Engineer: The target is a DUF6894 domain-containing protein from Microvirga.

Target sequence: MPRLFFHVRFDHHSRSRDELGLDFPDVETACAEAVRAAKDLRDEFVAQGQNLRDYVIEVENVSGELVFRLPFSELFDA

Starting nanobody, numbered sequentially like the target: EVQLQASGGGLVQAGGSLRLSCAASGSIFNIIIVAWYRQSPGKERELVAKSIDGTTNYADSVKGRFTISNDAAKNTVDLQMNSLKPEDTAVYYCNALFLVRDGSRLVVENVWGQGTQVTVSS

Analyst: All structures and binding outcomes here are computed, not measured.

Engineer: The first candidate is I33P+L106M. The binder's Ile33, in CDR1, touches target Phe45, while its Leu106, in CDR3, lies against target Phe6, Leu22, Glu33 and Ala37. Is this a worse binder than the starting baseline?

Analyst: Yes, it is predicted to bind worse. Pro33 trades target Phe45 for Phe10, and Met106 loses Leu22 and Ala37 while adding a backbone hydrogen bond to Arg36. Proline may distort CDR1, but either substitution could be responsible.

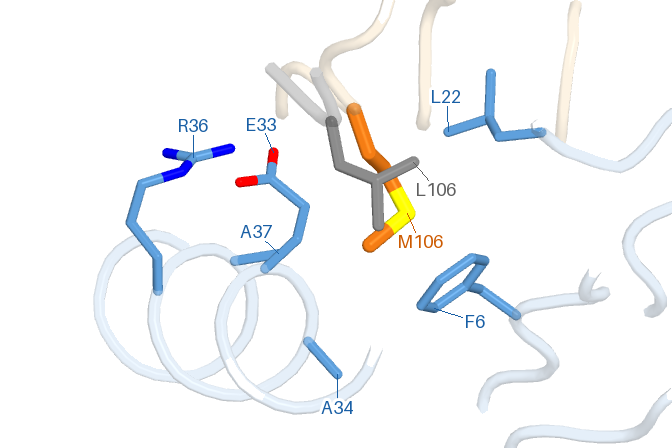
L106M near target Phe6, Leu22, Glu33 and Ala37, with the old side chain gray, the new one orange and target residues blue. Only one of the repeated predictions is pictured each time, with dashes for its possible hydrogen bonds; the text follows the consensus of the predictions, so the two can differ.

Engineer: Take I32L+I52L. Binder Ile32 contacts target Val8, Phe10 and Phe45, and Ile52, in CDR2, meets target Phe10 and Gln50. What is the predicted consequence for engagement?

Analyst: Probably no change, so the baseline stays. Leu32 exchanges target Phe45 for Leu41, and Leu52 exchanges Gln50 for Tyr55. Both keep Phe10, suggesting this hydrophobic patch accepts either shape.

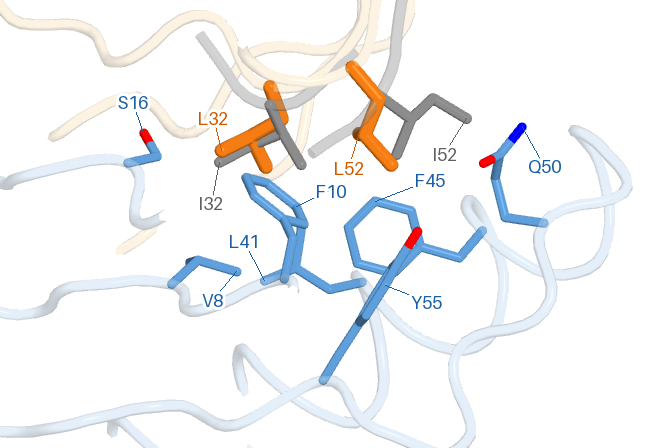
I32L+I52L beside target Val8, Phe10, Leu41, Phe45 and Tyr55.

Engineer: In N30L+L106F, binder Asn30 only grazes target Phe6 and Ser16 through Asp18, while Leu106 sits between Phe6 and the helix bearing Ala37. Improvement or regression?

Analyst: A predicted regression, with no reliable binding arrangement emerging. A rigid ring may fit poorly at 106, or leucine may not suit the polar surroundings of 30, but both are guesses.

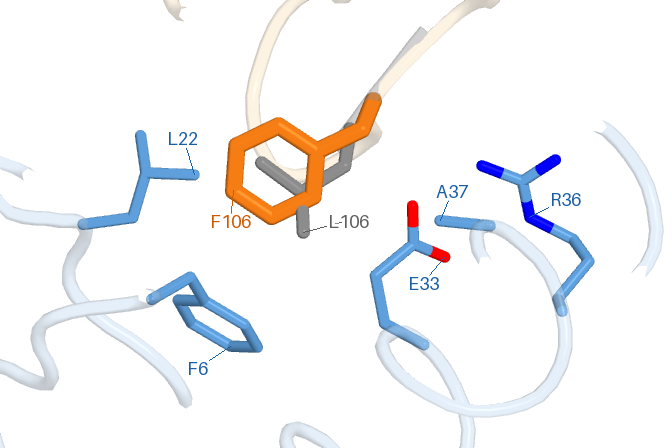
L106F with target Phe6, Leu22, Glu33 and Ala37.

Engineer: How does I28Y+I31M+I33Y look? In the binder's CDR1, Ile28 touches target Leu20, Ile31 makes a backbone hydrogen bond to Ser16, and Ile33 meets Phe45.

Analyst: Poor; modelled binding deteriorates. Tyr33 keeps target Phe45 and adds Gln48, but Tyr28 and Met31 only brush their partners. Binder Phe29 picks up target Leu20 through Leu22, so the loop may shift at the expense of that hydrogen bond.

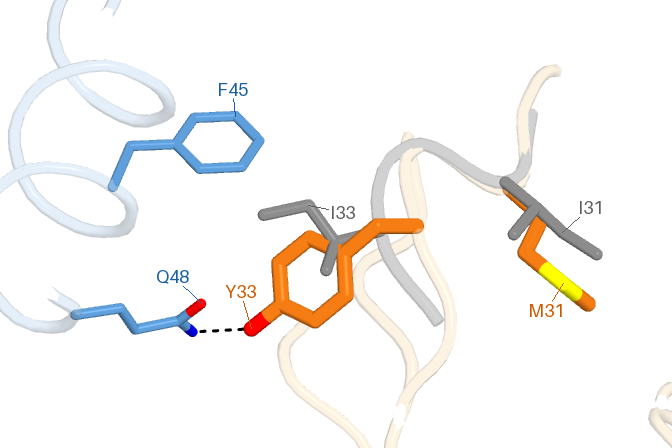
I33Y and I31M, shown with target Phe45 and Gln48.

Engineer: Up, down or flat for S104R+R105S? Binder Ser104 skims target Leu22 through Phe24 and Glu33. Arg105 forms a salt bridge with Glu33 and lies against the like-charged Arg36.

Analyst: Sharply down in the prediction, and the binder cannot be placed with confidence. Serine may be too short to cover target Glu33, or arginine may crowd the turn at 104.

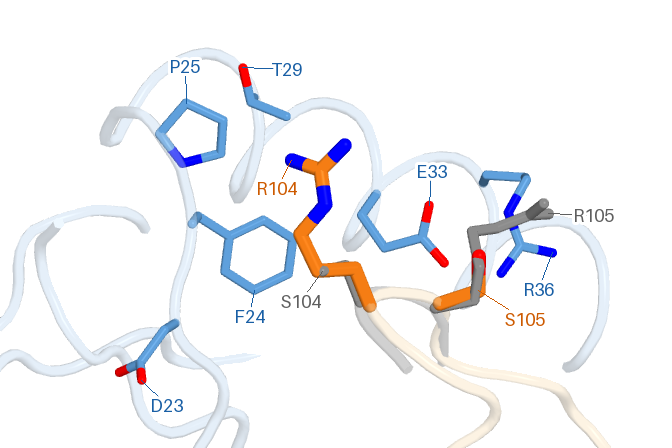
S104R+R105S near target Asp23, Phe24, Glu33 and Arg36.

Engineer: Now R101Y+L106M. Binder Arg101, in CDR3, has a salt bridge to target Asp18 and touches Leu22, and Leu106 still rests by Phe6 and Ala37. Does it bind worse?

Analyst: No, it is predicted to bind better, and both substitutions enter the baseline. Tyr101 hydrogen-bonds to target Asp18 and spreads across Phe6, Leu20, Gly21 and Leu22. Met106 contacts Phe6, Glu33, Ala34 and Ala37. Tyrosine plausibly suits this site by offering a hydroxyl to the acid and a ring to its greasy neighbours, though its share of the gain isn't isolated.

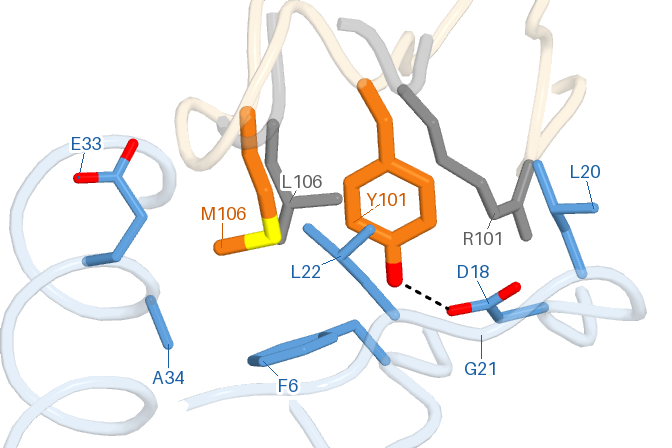
R101Y+L106M against target Phe6, Asp18, Leu20, Leu22 and Glu33.

Engineer: What do you expect from N30W+F98L? Binder Asn30 now hydrogen-bonds to target Ser16 and to the backbone of Phe6 and Ser16. Phe98, in CDR3, has no lasting target contact.

Analyst: Probably weaker engagement. Trp30 leans on target Phe6 and Asp18 without those hydrogen bonds, and binder Phe29 loses Asp18 and Leu20. Leu98 stays off the target. The lost polar anchoring may be the cost.

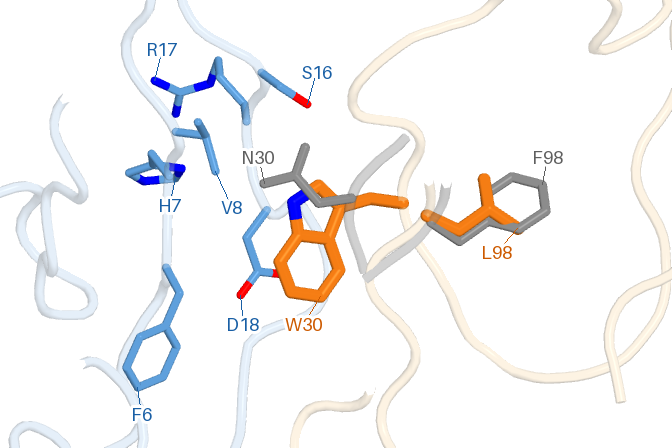
N30W+F98L with target Phe6, Ser16, Arg17 and Asp18.

Engineer: Is I33Q+L99E+Y101H an improvement or a regression? Binder Ile33 touches target Phe45 and Gln48, Leu99 touches Leu41, and Tyr101 covers Phe6 and the Asp18 loop.

Analyst: A large predicted regression, leaving no trustworthy structure of the complex. Each substitution makes a side chain more polar where it faces hydrophobic target surface, which probably makes burial costlier.

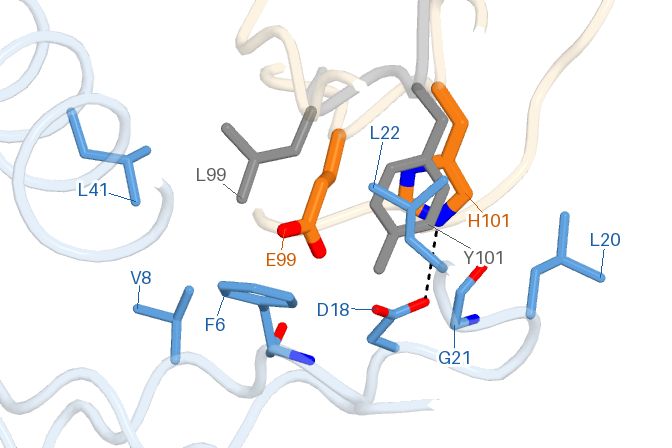
Y101H and L99E near target Phe6, Asp18, Leu22 and Leu41.

Engineer: And how does I33L+Y101Q look, with binder Ile33 again starting on target Phe45 and Tyr101 on the Asp18 loop?

Analyst: Very poor; computed binding falls steeply. Leu33 holds target Phe45 but drops Gln48, and Gln101 retains only Leu22. Losing the ring's broad coverage and its bond to Asp18 is the likelier cause.

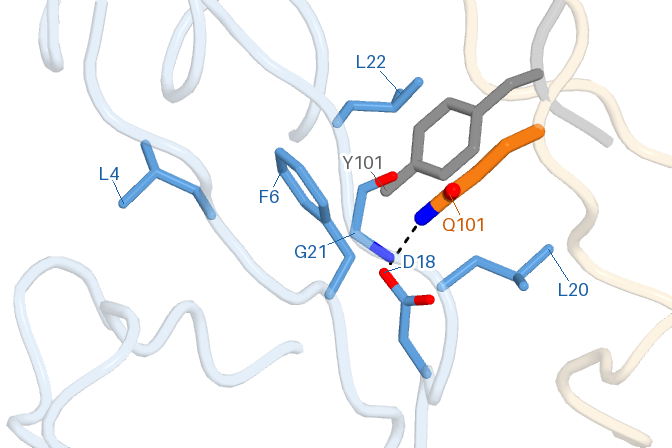
Y101Q beside target Phe6, Asp18, Leu20 and Leu22.

Engineer: N30W+G103Y replaces binder Asn30, bonded to target Phe6 and Ser16, and Gly103, which just brushes Leu22. Up, down or flat?

Analyst: Down, by prediction. Trp30 contacts target Phe6, Arg17 and Asp18, again without hydrogen bonds. Tyr103 remains at the fringe of Leu22, so its bulk apparently buys little.

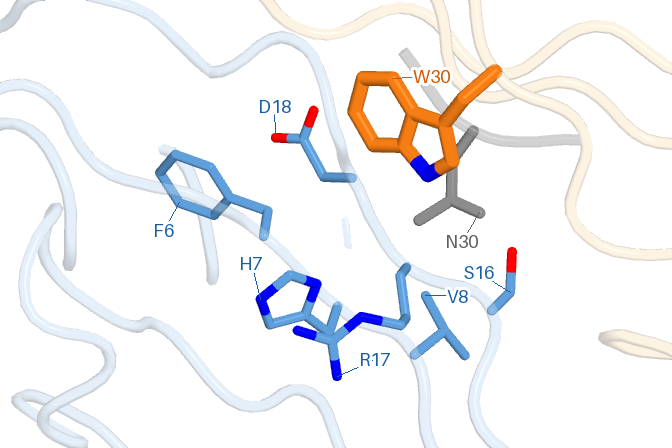
N30W among target Phe6, Ser16, Arg17 and Asp18.

Engineer: Consider I28D+N30W+F98L. Binder Ile28 now hardly reaches target Leu20, Asn30 has its bonds to Phe6 and Ser16, and Phe98 makes no stable contact. Is this one worse?

Analyst: No, it is expected to bind better, and all three carry forward. Trp30 lies against target Phe6, Asp18 and Leu20, while Asp28 is marginal and Leu98 remains uninvolved. N30W+F98L alone did worse, so I28D makes the difference in this combination. Its own contacts don't explain why; perhaps it helps the loop seat the tryptophan.

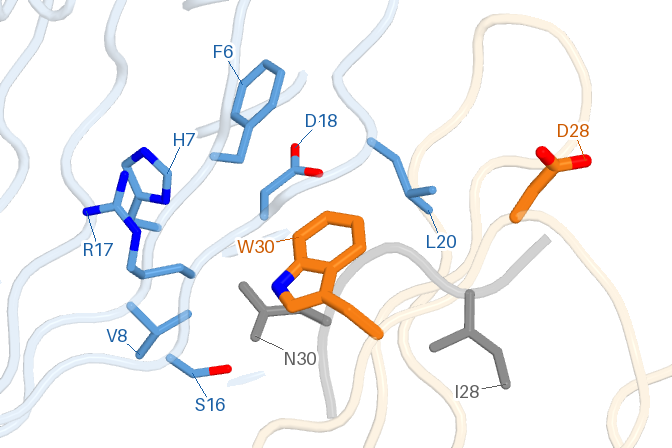
N30W and I28D near target Phe6, Ser16, Asp18 and Leu20.

Engineer: Predict the consequence of D28Y+Y101S. Binder Asp28 grazes target Leu20, and Tyr101 spans Phe6 and the Asp18 loop.

Analyst: Probably much weaker engagement. Tyr28 finds no consistent partner, and Ser101 scarcely reaches target Leu22. Binder Trp30 also loses Phe6, and Ile31 its bond to Ser16. Serine likely leaves the tyrosine's site unfilled, unsettling CDR1 too.

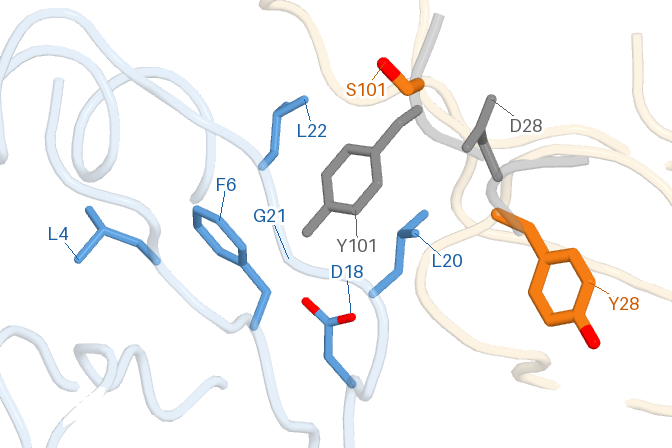
Y101S+D28Y with target Phe6, Asp18, Leu20 and Leu22.

Engineer: In W30N+N110T, binder Trp30 starts against target Phe6, Asp18 and Leu20, and Asn110, in CDR3, touches and hydrogen-bonds to Glu44. Improvement or regression?

Analyst: A modelled regression. Thr110 keeps the bond with less surface contact. Asn30 bonds to target Asp18 and the Glu19 backbone instead of its earlier partners, and binder Tyr101 loses Phe6. What works at 30 seems to depend on the surrounding binder residues.

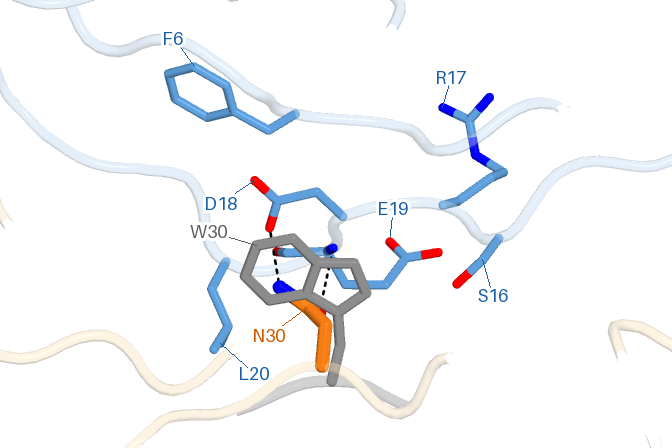
W30N near target Phe6, Ser16, Asp18 and Glu19.

Engineer: How does W30F+Y101R look? Both of the binder's existing rings touch target Phe6, Asp18 and Leu20.

Analyst: Poor; predicted binding declines. Phe30 lies along target Ser16 through Asp18, and neither new residue engages Phe6. Arg101 touches Leu22 and bonds to the Gly21 backbone, but sits near target Arg3 without regaining its salt bridge. Lost ring contact and charge repulsion may both contribute.

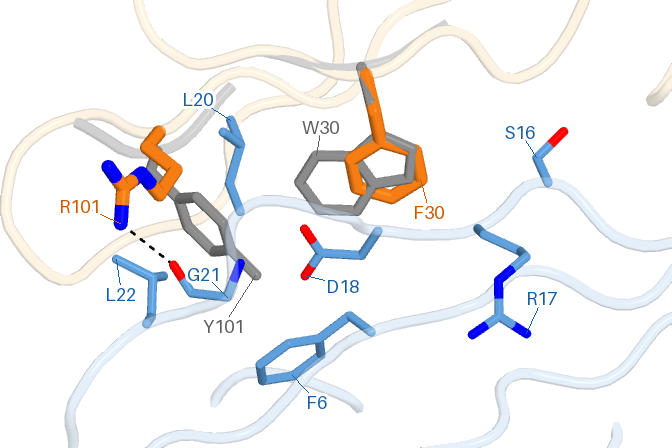
W30F+Y101R beside target Phe6, Ser16, Asp18 and Leu22.

Engineer: Up, down or flat for W30R+R105Y? Binder Trp30 rests on target Phe6, Asp18 and Leu20, and Arg105 has its salt bridge to Glu33.

Analyst: Up, in the prediction, and both join the baseline. Arg30 hydrogen-bonds to target Ser16 and the backbone of Phe6 and Ser16, as Asn30 once did, while touching Asp18. Its reach and hydrogen-bond donors probably suit these strands. Tyr105 still lies against Glu33, so the salt bridge appears dispensable here. The credit can't be divided between them.

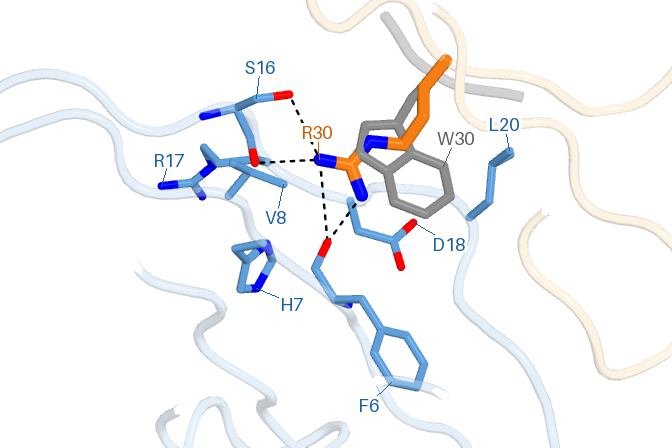
W30R with target Phe6, Ser16 and Asp18.

Engineer: Take I52F+T55S+N110L. Binder Ile52 touches target Phe10, Thr55 grazes Ser14, and Asn110 bonds to Glu44. Is it a worse binder?

Analyst: Yes, far worse as modelled, and it docks differently. Phe52 lands on target Ala32, Val35 and Arg36, Leu110 moves to Glu74 and Asp77, and Ser55 has no regular partner. Crowding at Phe10 or losing the Glu44 bond could undermine the original arrangement.

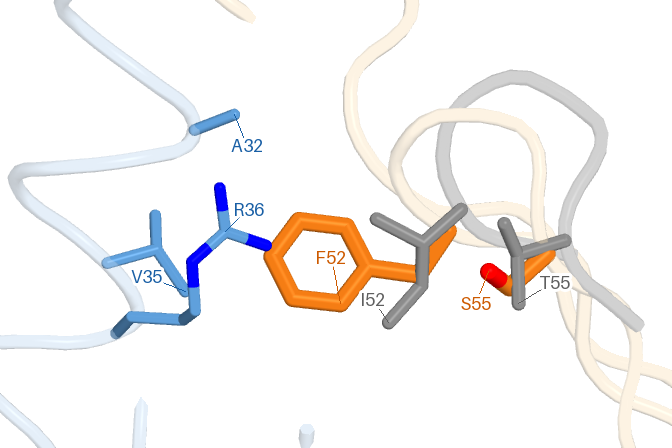
I52F and T55S near target Ala32, Val35 and Arg36, with the old binder laid onto the new pose.

Engineer: Which design is best overall?

Analyst: The one carrying I28D+N30R+F98L+R101Y+R105Y+L106M relative to the start. It is predicted to bind far better, with a confidently modelled interface.

Its sequence: EVQLQASGGGLVQAGGSLRLSCAASGSDFRIIIVAWYRQSPGKERELVAKSIDGTTNYADSVKGRFTISNDAAKNTVDLQMNSLKPEDTAVYYCNALLLVYDGSYMVVENVWGQGTQVTVSS

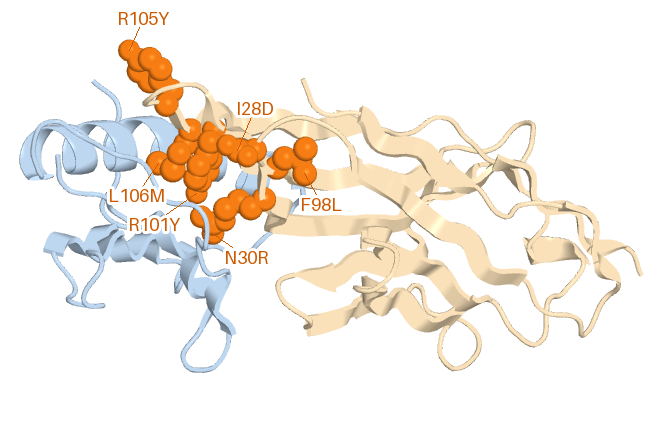
The whole final complex, with the target pale blue, the binder pale orange and side chains differing from the start as orange spheres.

Engineer: What does this target want from a binder?

Analyst: The predictions favor hydrophobic coverage edged with hydrogen bonds, though every candidate combines substitutions, so single positions are inferences. The clearest preference is tyrosine at binder 101, covering target Leu20 through Leu22 and bonding to Asp18. Aliphatic side chains at binder 32, 33, 52, 97, 99 and 108 cover target Phe10, Leu41 and Phe45, while methionine or leucine at 106 fits between Phe6 and Ala37.

Around that core, they favor binder Arg30 bonding to target Ser16 and the Phe6 backbone, Asp53 bonding to Ser14, Tyr105 against Glu33, and Asn110 bonding to Glu44. Tryptophan at 30 is favored only alongside Asp28. They argue against replacing Tyr101 with smaller or charged residues, putting polar groups against the hydrophobic core, and, more tentatively, placing phenylalanine at 52 or 106.